# Side-chain replacements in a nanobody against essential recombination function protein

The starting design is a 113-residue nanobody (VHH), and its target is essential recombination function protein, possibly just one domain of it. No binding measurements enter this account; every structure and outcome is computed.

Target sequence: MKKIENTTEVKETKEETLKRLFLDNGLVKEDVYKDKRGFVIITRTGIDKIVSKQNITVAYEPVVMQKDWVVMRATATMKSGHKAKDVRNMMSFGEASDDNLMGGGKKFPVAMAEKRAMSRVVLKVAGFYEQGVFGQDEITD

Starting nanobody: DVQLVESGGGLVQPGGSLRLSCAASESSFRIIPMAWYRQGPGEQRELVAVIFPGGKADYADSVKGRFTISRDNAKNMVYLLMSNLRPEDTAVYYCNRPGDGPWGQGTQVTVSS

The predicted pose of the binder on its target:
Amino acid sequence: MKKIENTTEVKETKEETLKRLFLDNGLVKEDVYKDKRGFVIITRTGIDKIVSKQNITVAYEPVVMQKDWVVMRATATMKSGHKAKDVRNMMSFGEASDDNLMGGGKKFPVAMAEKRAMSRVVLKVAGFYEQGVFGQDEITD
Amino acid sequence: DVQLVESGGGLVQPGGSLRLSCAASESSFRIIPMAWYRQGPGEQRELVAVIFPGGKADYADSVKGRFTISRDNAKNMVYLLMSNLRPEDTAVYYCNRPGDGPWGQGTQVTVSS
Repeated sequence: MKKIENTTEVKETKEETLKRLFLDNGLVKEDVYKDKRGFVIITRTGIDKIVSKQNITVAYEPVVMQKDWVVMRATATMKSGHKAKDVRNMMSFGEASDDNLMGGGKKFPVAMAEKRAMSRVVLKVAGFYEQGVFGQDEITD
Repeated sequence: DVQLVESGGGLVQPGGSLRLSCAASESSFRIIPMAWYRQGPGEQRELVAVIFPGGKADYADSVKGRFTISRDNAKNMVYLLMSNLRPEDTAVYYCNRPGDGPWGQGTQVTVSS
């Protein structure tokens, strides 16, 4: 009996999807918070848990390397099996400039751009981004 | 659910200008980078420009100096001002988050005499 699997998660509510994602990635209450605007934010530690639990690999490529502006491209790969269909690849960017670095981060713009790119692409490949969940390092204002 | 609606395409002569618009329905617009892509006949979709929340932008080499991406965070709008258009710029133009799908209908830009 052939069944065409629907790629849309129409049977789950958003709340149910988030619970499953949190459990599957070993996230606890301390890994998540809401910012002042009501966005659900995953901490740096939470991002590291997702990477480790899902065995995600991230590759970086510099796009802009200027004194006051750094842009990094990140590509995340997540494998759930051995076949080509079991591989997800997602791309995003991270950016750091004098306008969006604070405190000790001002000394390390390349590292900050990398962390922001990693946060975006990890959350994309792991399915959080489409649920409106963002990483702590993505917040610049 | 993210909804992105592109508009402003049309037929234009070589050397002409157009401004594309992208309306986003997402309240998180202000904290994410946004991008324009294009797909010409028989070509793969390519990144044209990316703009970050603070307004800094980066461009594909083929459009540097001719195209300007901008954003209005208060209105959840992204724009692409295209100047000195060439026949090679003929494509369907799409607005999206970088590397993201799904894609909307896009807006057709045709540069022809």

Numbering runs sequentially along each chain, with no antibody scheme. The binder's CDR2 lies against target strands carrying Val64, Trp69, Val71 and Phe93, and framework Leu47 also meets that phenylalanine. CDR1 rests against target Phe39, Phe134, Tyr129 and Arg120, while CDR3 reaches target Phe93 and the helical residues Lys124 and Tyr129. Each trial modifies the working design, meaning the best so far, and is compared with it.

## Trial 1: Ile31Phe/Pro33Ser

In the binder's CDR1, Ile31 touches target Phe39 and Phe134, and Pro33 touches target Arg120. Following Ile31Phe/Pro33Ser, the binder is predicted to bind far less tightly. It has no reliable placement on the target. Extra bulk at 31 or a looser loop without proline could be responsible.

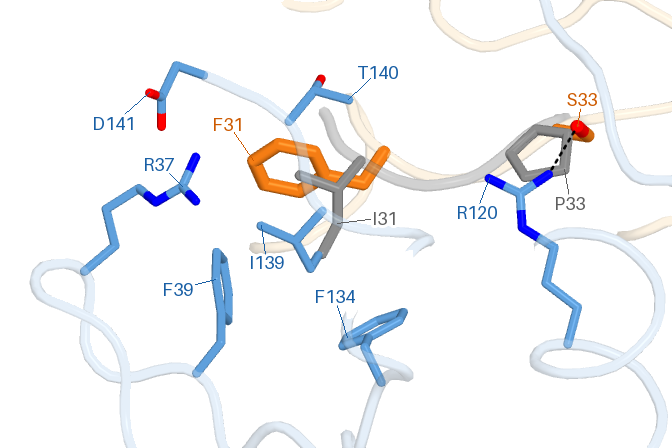
Ile31Phe/Pro33Ser near target Phe39, Arg120 and Phe134, with old side chains gray, new ones orange and target residues blue. Throughout, dashed lines are the polar contacts of just the one model drawn; the text goes by what most predictions agree on, which may be fewer bonds.

## Trial 2: Arg97Tyr

CDR3 Arg97 lies against target Tyr129. The Arg97Tyr variant loses predicted affinity. The new ring only grazes target Lys124, and binder Asp58 loses its contact with target Val64. A rigid ring may be unable to follow the arginine's path to Tyr129.

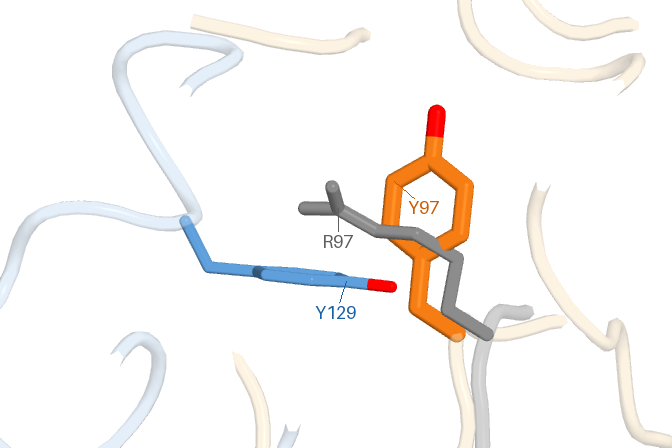
Arg97Tyr beside target Tyr129.

## Trial 3: Asp58Ile

CDR2 Asp58 touches target Val64. The binder with Asp58Ile is predicted to outbind the working design, and takes its place. Isoleucine meets target Val63, Trp69, Val71 and Phe93, although binder Phe52 loses contact with Trp69 and binder Lys56 with target Ser97. This greasy strand surface probably suits a hydrocarbon better than a carboxylate, which is costly to strip of water.

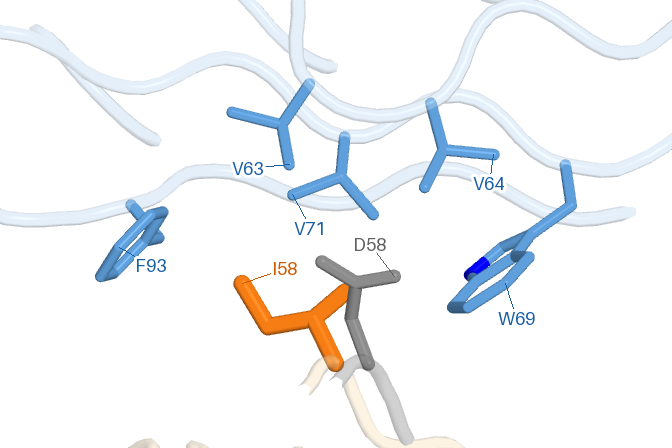
Asp58Ile among target Val63, Val64, Trp69, Val71 and Phe93.

## Trial 4: Pro33Gly/Asp100Asn

Binder Pro33 touches target Arg120. CDR3 Asp100 now lies against target Met90, and its backbone hydrogen-bonds to target Lys124. Against the target, the Pro33Gly/Asp100Asn form is predicted to perform worse than the working design.

Asn100 keeps both contacts and adds a hydrogen bond to the backbone of target Asn89. Gly33 makes no lasting contact, and binder Ser28 leaves target Phe39. A floppier CDR1 is plausible, though neither replacement is isolated.

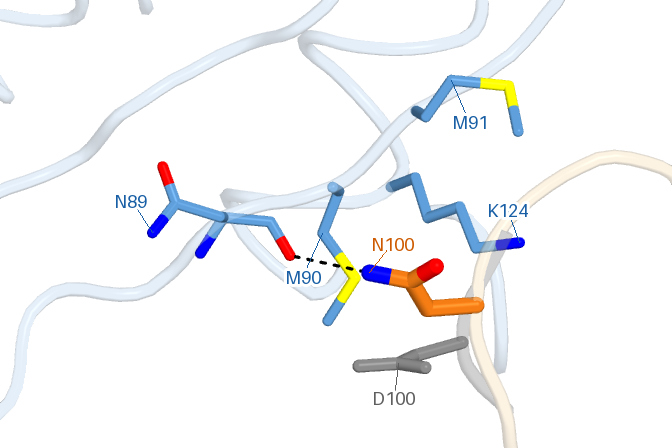
Asp100Asn near target Asn89, Met90 and Lys124.

## Trial 5: Asp100Tyr

Binder Asp100, with its contacts to target Met90 and Lys124, is replaced alone. Following Asp100Tyr, the binder is expected to bind about as tightly as the working design, which stays unchanged. Tyrosine gives up both contacts and just brushes target Glu130, so the aspartate apparently contributes little overall.

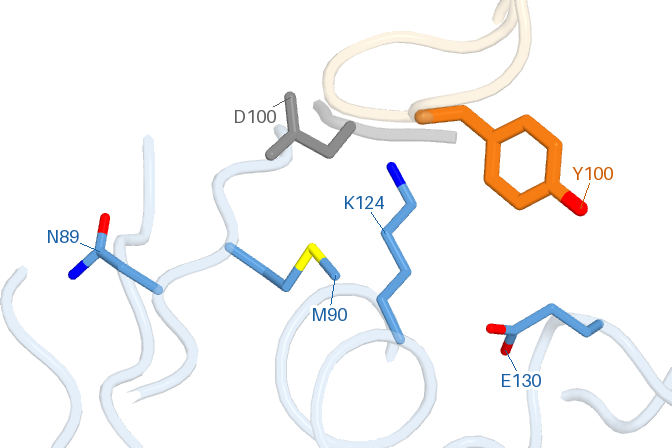
Asp100Tyr near target Met90, Lys124 and Glu130.

## Trial 6: Ile31Phe

Binder Ile31 sits against target Phe39 and Phe134. The Ile31Phe variant roughly keeps its predicted affinity and is not carried forward. The ring retains Phe39 and trades Phe134 for target Arg37, Ile139 and Asp141, while binder Arg30 comes near the like-charged Arg37. Gains and costs may cancel. This points toward Pro33Ser, or the combination, in trial 1, although that background lacked Ile58.

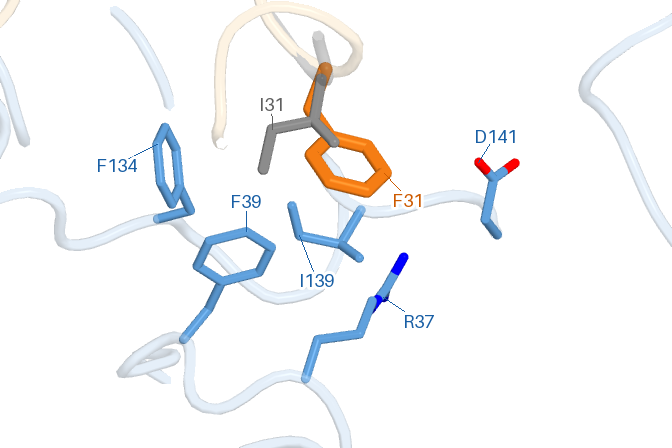
Ile31Phe among target Arg37, Phe39, Phe134, Ile139 and Asp141.

## Trial 7: Phe52Tyr/Gly99Glu

CDR2 Phe52 contacts target Val71, Phe93 and Glu95, while CDR3 Gly99 skims target Met91 and Lys124. The binder with Phe52Tyr/Gly99Glu is predicted to underperform the working design by a wide margin. No dependable binding arrangement emerges. Both replacements add polar atoms where room may be limited, and this trial cannot separate them.

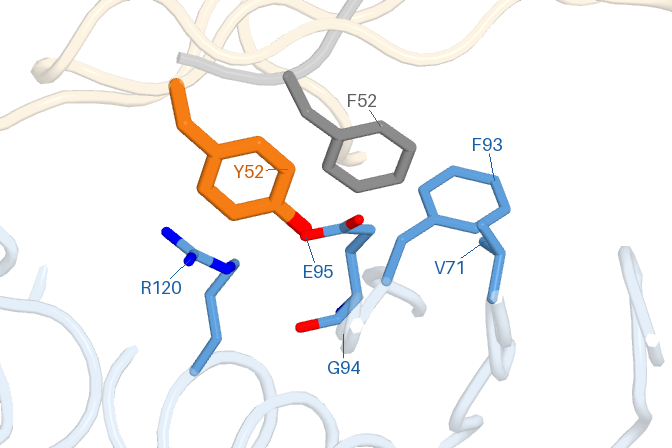
Phe52Tyr near target Val71, Phe93 and Glu95.

## Trial 8: Phe52Asn/Asp100Glu

Binder Phe52 gives up its ring against target Val71, Phe93 and Glu95, and Asp100, beside target Met90 and Lys124, grows by one carbon. Against the target, the Phe52Asn/Asp100Glu form is predicted to perform far worse than the working design. Its position on the target is uncertain. Since 100 tolerated tyrosine, losing the nonpolar ring at 52 is the likelier cause.

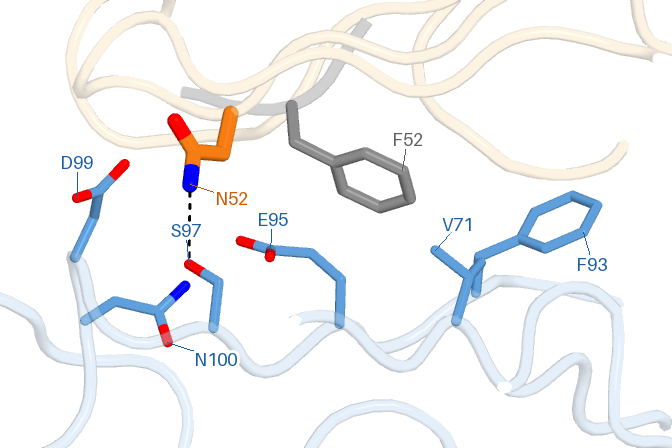
Phe52Asn near target Val71, Phe93 and Glu95.

## Trial 9: Phe52Tyr

The only change is a hydroxyl on binder Phe52, the ring that meets target Val71, Phe93 and Glu95. Following Phe52Tyr, the binder is predicted to bind far less tightly. Again it has no trustworthy placement. This replacement suffices to account for trial 7, leaving Gly99Glu's effect unknown. The site may be too snug or too nonpolar for a hydroxyl.

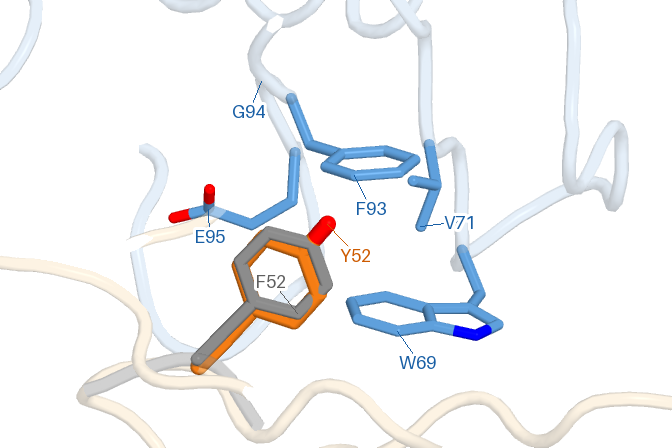
Phe52Tyr beside target Trp69, Val71, Phe93 and Glu95.

## Trial 10: Ile58Tyr/Asp100Ala

Binder Ile58 contacts target Val63, Trp69, Val71 and Phe93, and Asp100 meets target Met90 and Lys124. The Ile58Tyr/Asp100Ala variant loses predicted affinity. Tyr58 keeps Val63 and Phe93 and reaches target Val64, but loses Val71 and Trp69, the latter passing to binder Phe52. Ala100 hardly reaches Lys124. A flat ring may fit this patch less well than isoleucine, though alanine could share the cost.

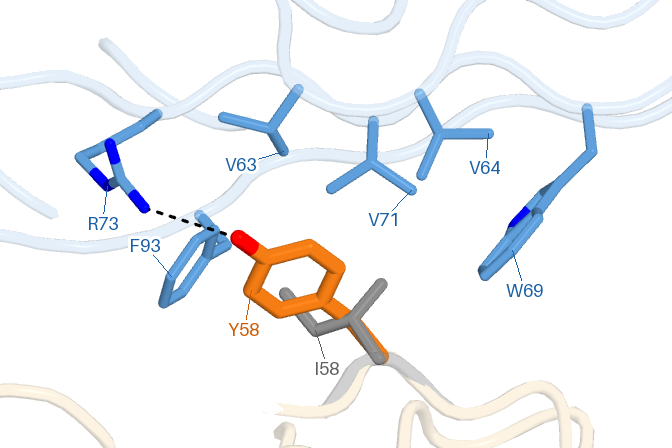
Ile58Tyr among target Val63, Val64, Trp69, Val71 and Phe93.

## Trial 11: Pro33His/Pro98Leu

Binder Pro33 touches target Arg120, while CDR3 Pro98 rests on target Phe93 and hydrogen-bonds through its backbone to target Lys124. The binder with Pro33His/Pro98Leu is predicted to outbind the working design, and both replacements are kept.

His33 hydrogen-bonds to Arg120 and also touches Phe93. Leu98 keeps the proline's contacts and extends to target Met91 and Ser92. The backbone of binder Ile31 gains a hydrogen bond to Arg120, while binder Arg97 loses its close contact with target Tyr129. Polar partners for the arginine and fuller coverage of the strand may both help.

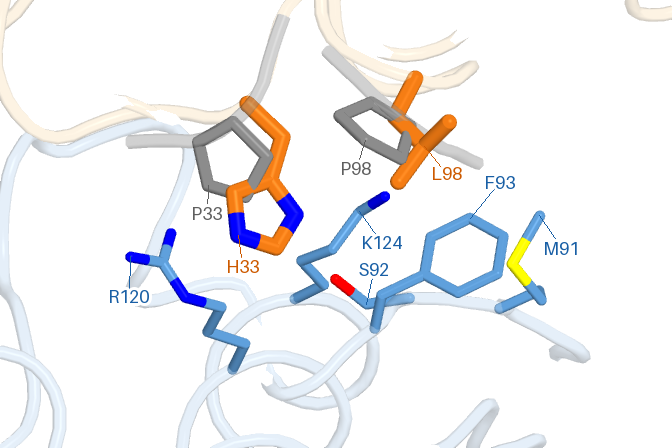
Pro33His/Pro98Leu near target Met91, Ser92, Phe93, Arg120 and Lys124.

## Trial 12: Phe52Glu/Ile58Val

Binder Phe52 now contacts target Trp69, Val71, Phe93 and Glu95, and Ile58 contacts Trp69 and Phe93. Against the target, the Phe52Glu/Ile58Val form is predicted to perform far worse than the working design. No convincing complex emerges. A carboxylate on a nonpolar surface beside Glu95 is the likely problem, though the shorter valine may contribute.

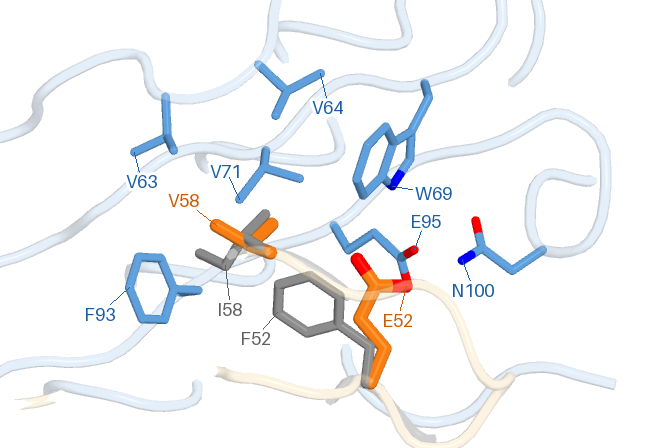
Phe52Glu/Ile58Val laid onto the working design's pose, near target Trp69, Val71, Phe93 and Glu95.

## Trial 13: Val50Ile/Leu98Phe

CDR2 Val50 touches target Phe93, and binder Leu98 covers target Met91, Ser92 and Phe93. Following Val50Ile/Leu98Phe, the binder is predicted to bind less tightly. Ile50 still meets Phe93. Phe98 keeps the backbone bond to target Lys124 but leaves the strand for target Tyr129, and binder His33 loses both Phe93 and its hydrogen bond to target Arg120. Together, the larger side chains may crowd this region.

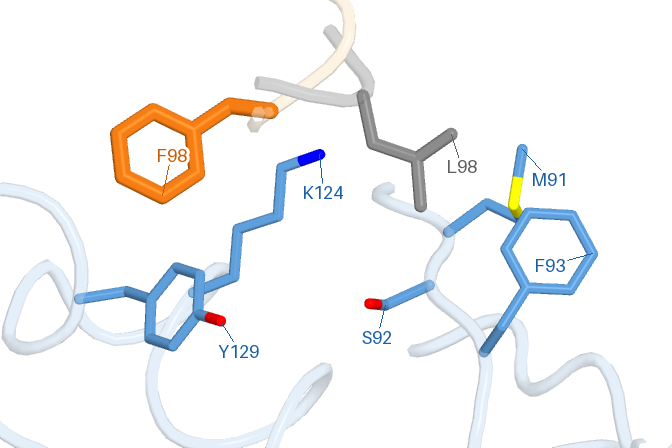
Leu98Phe near target Met91, Ser92, Phe93, Lys124 and Tyr129.

## Trial 14: Ile32Tyr/His33Ser

CDR1 Ile32 touches target Tyr129 and Phe134, while His33 meets target Phe93 and hydrogen-bonds to target Arg120. The Ile32Tyr/His33Ser variant loses a great deal of predicted affinity. Its binding arrangement is unresolved. Serine at 33 also accompanied the large loss in trial 1 and may be too small, but a bulky Tyr32 could equally interfere.

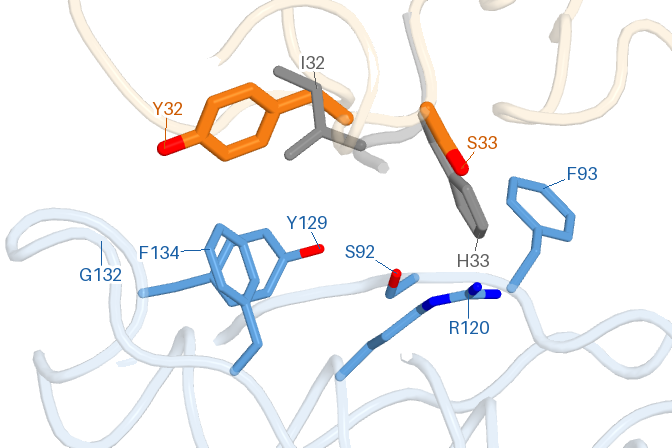
Ile32Tyr/His33Ser near target Phe93, Arg120, Tyr129 and Phe134.

## Trial 15: Ile32Pro/Arg97Lys

Binder Ile32 contacts target Tyr129 and Phe134, and Arg97 now only skirts target Lys124, Tyr129 and Glu130. The binder with Ile32Pro/Arg97Lys is predicted to underperform the working design.

Neither new residue holds a contact. Binder Ser28 and Ile31 leave target Phe39, and Ser28 also leaves Phe134. Binder Arg30 picks up Phe39 and binder Asp100 forms a salt bridge with Lys124, apparently without compensating. Proline may reshape CDR1, though the lysine's share is unknown.

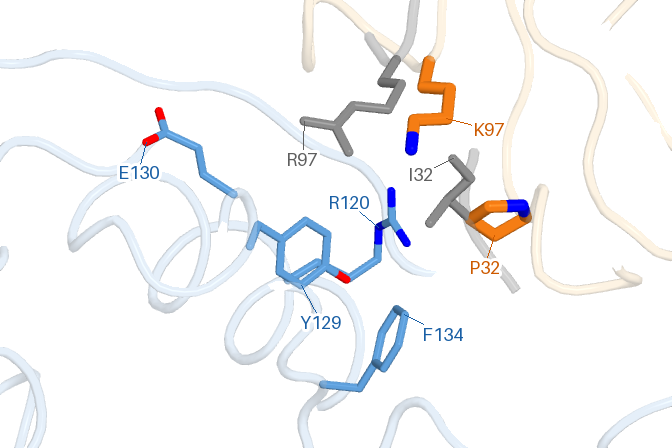
Ile32Pro/Arg97Lys near target Arg120, Tyr129, Glu130 and Phe134.

## Trial 16: His33Ile/Leu98Tyr

Binder His33 touches target Phe93 and hydrogen-bonds to target Arg120, and Leu98 spans target Met91, Ser92 and Phe93. Against the target, the His33Ile/Leu98Tyr form is predicted to perform worse than the working design.

Both new residues keep the same neighbors, but isoleucine cannot supply the side-chain hydrogen bond. Binder Arg30 gains a salt bridge with target Asp141 while nearing the like-charged target Arg37. The missing hydrogen bond may explain the loss, although neither replacement is tested alone.

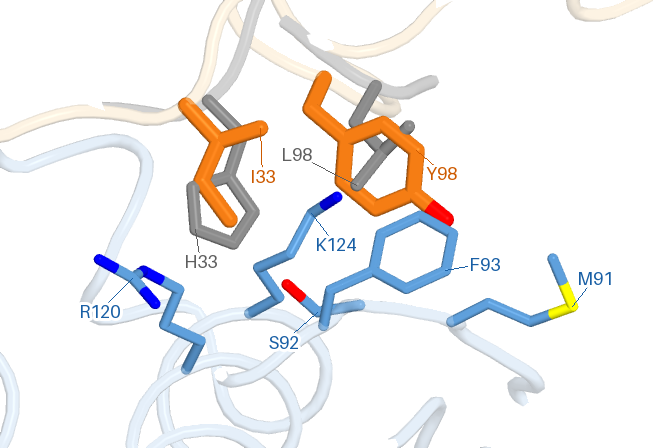
His33Ile/Leu98Tyr near target Met91, Ser92, Phe93, Arg120 and Lys124.

## Trial 17: Ile32Asp/Asp100Arg

Binder Ile32 touches target Tyr129 and Phe134. Asp100 now lies against target Lys124 and Tyr129, close to the like-charged Glu130. Following Ile32Asp/Asp100Arg, the binder is predicted to bind more tightly, and it becomes the working design.

Asp32 keeps Phe134 and forms a salt bridge with target Arg120. Arg100 lies along target Tyr129, Gly132 and Phe134, hydrogen-bonds to Tyr129 and the backbone of target Val133, and forms a salt bridge with target Glu138. Binder Gly101 adds a backbone-to-backbone hydrogen bond with Tyr129.

There are costs: Arg100 sits near Arg120, binder Ile31 loses its bond to that arginine, and binder His33 and Leu98 lose target Phe93 and Met91, respectively. The new charge pairs probably outweigh these, and Asp32 may soften the repulsion between the arginines, so the credit belongs to the pair.

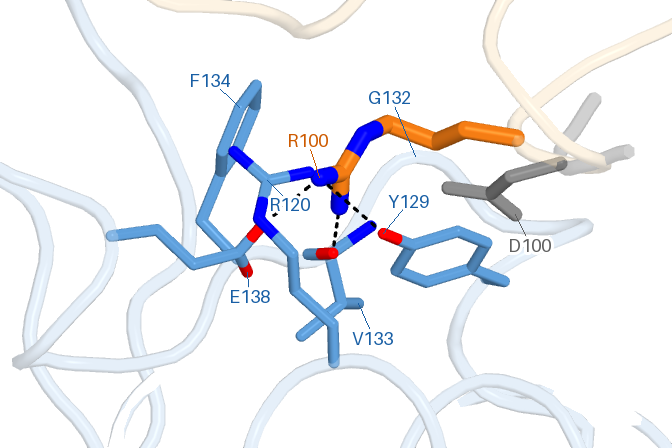
Asp100Arg, with the old binder laid onto the new pose, near target Arg120, Tyr129, Val133, Phe134 and Glu138.

## Trial 18: Lys56Tyr

CDR2 Lys56 lies against target Trp69. The Lys56Tyr variant loses a great deal of predicted affinity. Tyrosine still touches Trp69, but binder Ile58 no longer does. Binder Leu47 loses target Phe93 as binder His33 regains it, and the salt bridge from binder Asp32 to target Arg120 disappears. The ring may shift the whole binder, since its local contact does not explain so large a drop.

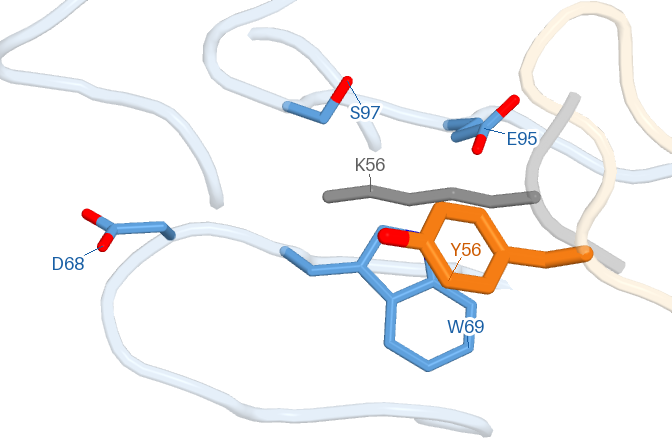
Lys56Tyr near target Asp68, Trp69, Glu95 and Ser97.

## The final design and what the target wants

The best design comes from trial 17 and carries Ile32Asp/Pro33His/Asp58Ile/Pro98Leu/Asp100Arg. It is predicted to bind far better than the starting design, with a confidently modelled interface.

Final nanobody: DVQLVESGGGLVQPGGSLRLSCAASESSFRIDHMAWYRQGPGEQRELVAVIFPGGKAIYADSVKGRFTISRDNAKNMVYLLMSNLRPEDTAVYYCNRLGRGPWGQGTQVTVSS

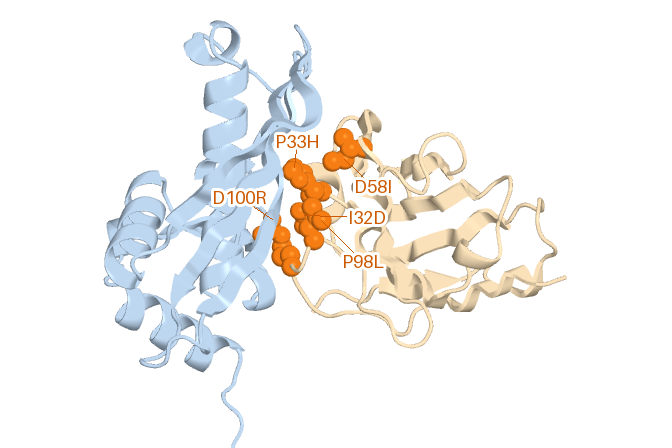
The whole final complex, with the target pale blue, the binder pale orange and side chains that differ from the start as orange spheres.

On the target's strand surface around Val63, Trp69, Val71 and Phe93, the predictions favor closely fitting nonpolar side chains: binder Phe52, Ile58 and Leu98, supported by Leu47 and Val50. Position 52 looks especially strict, as even an added hydroxyl brings a large predicted loss. Binder Lys56 is favored over tyrosine beside target Trp69.

Around the target's helices, the predictions favor matched charges and hydrogen bonds. Binder Asp32 and His33 engage target Arg120, while the long, positive Arg100 reaches target Tyr129 and Glu138. These residues arrived in pairs, so their individual contributions are uncertain. Binder Ser28 and Ile31 cover target Phe39 and Phe134, with phenylalanine also tolerated at 31.

The clearest things to avoid in the binder, by these predictions, are tyrosine at 52, 56 or 97 and aspartate at 58. On the weaker evidence of paired replacements, they also disfavor asparagine or glutamate at 52, serine, glycine or isoleucine at 33, proline or tyrosine at 32, and aromatic rings at 58 or 98.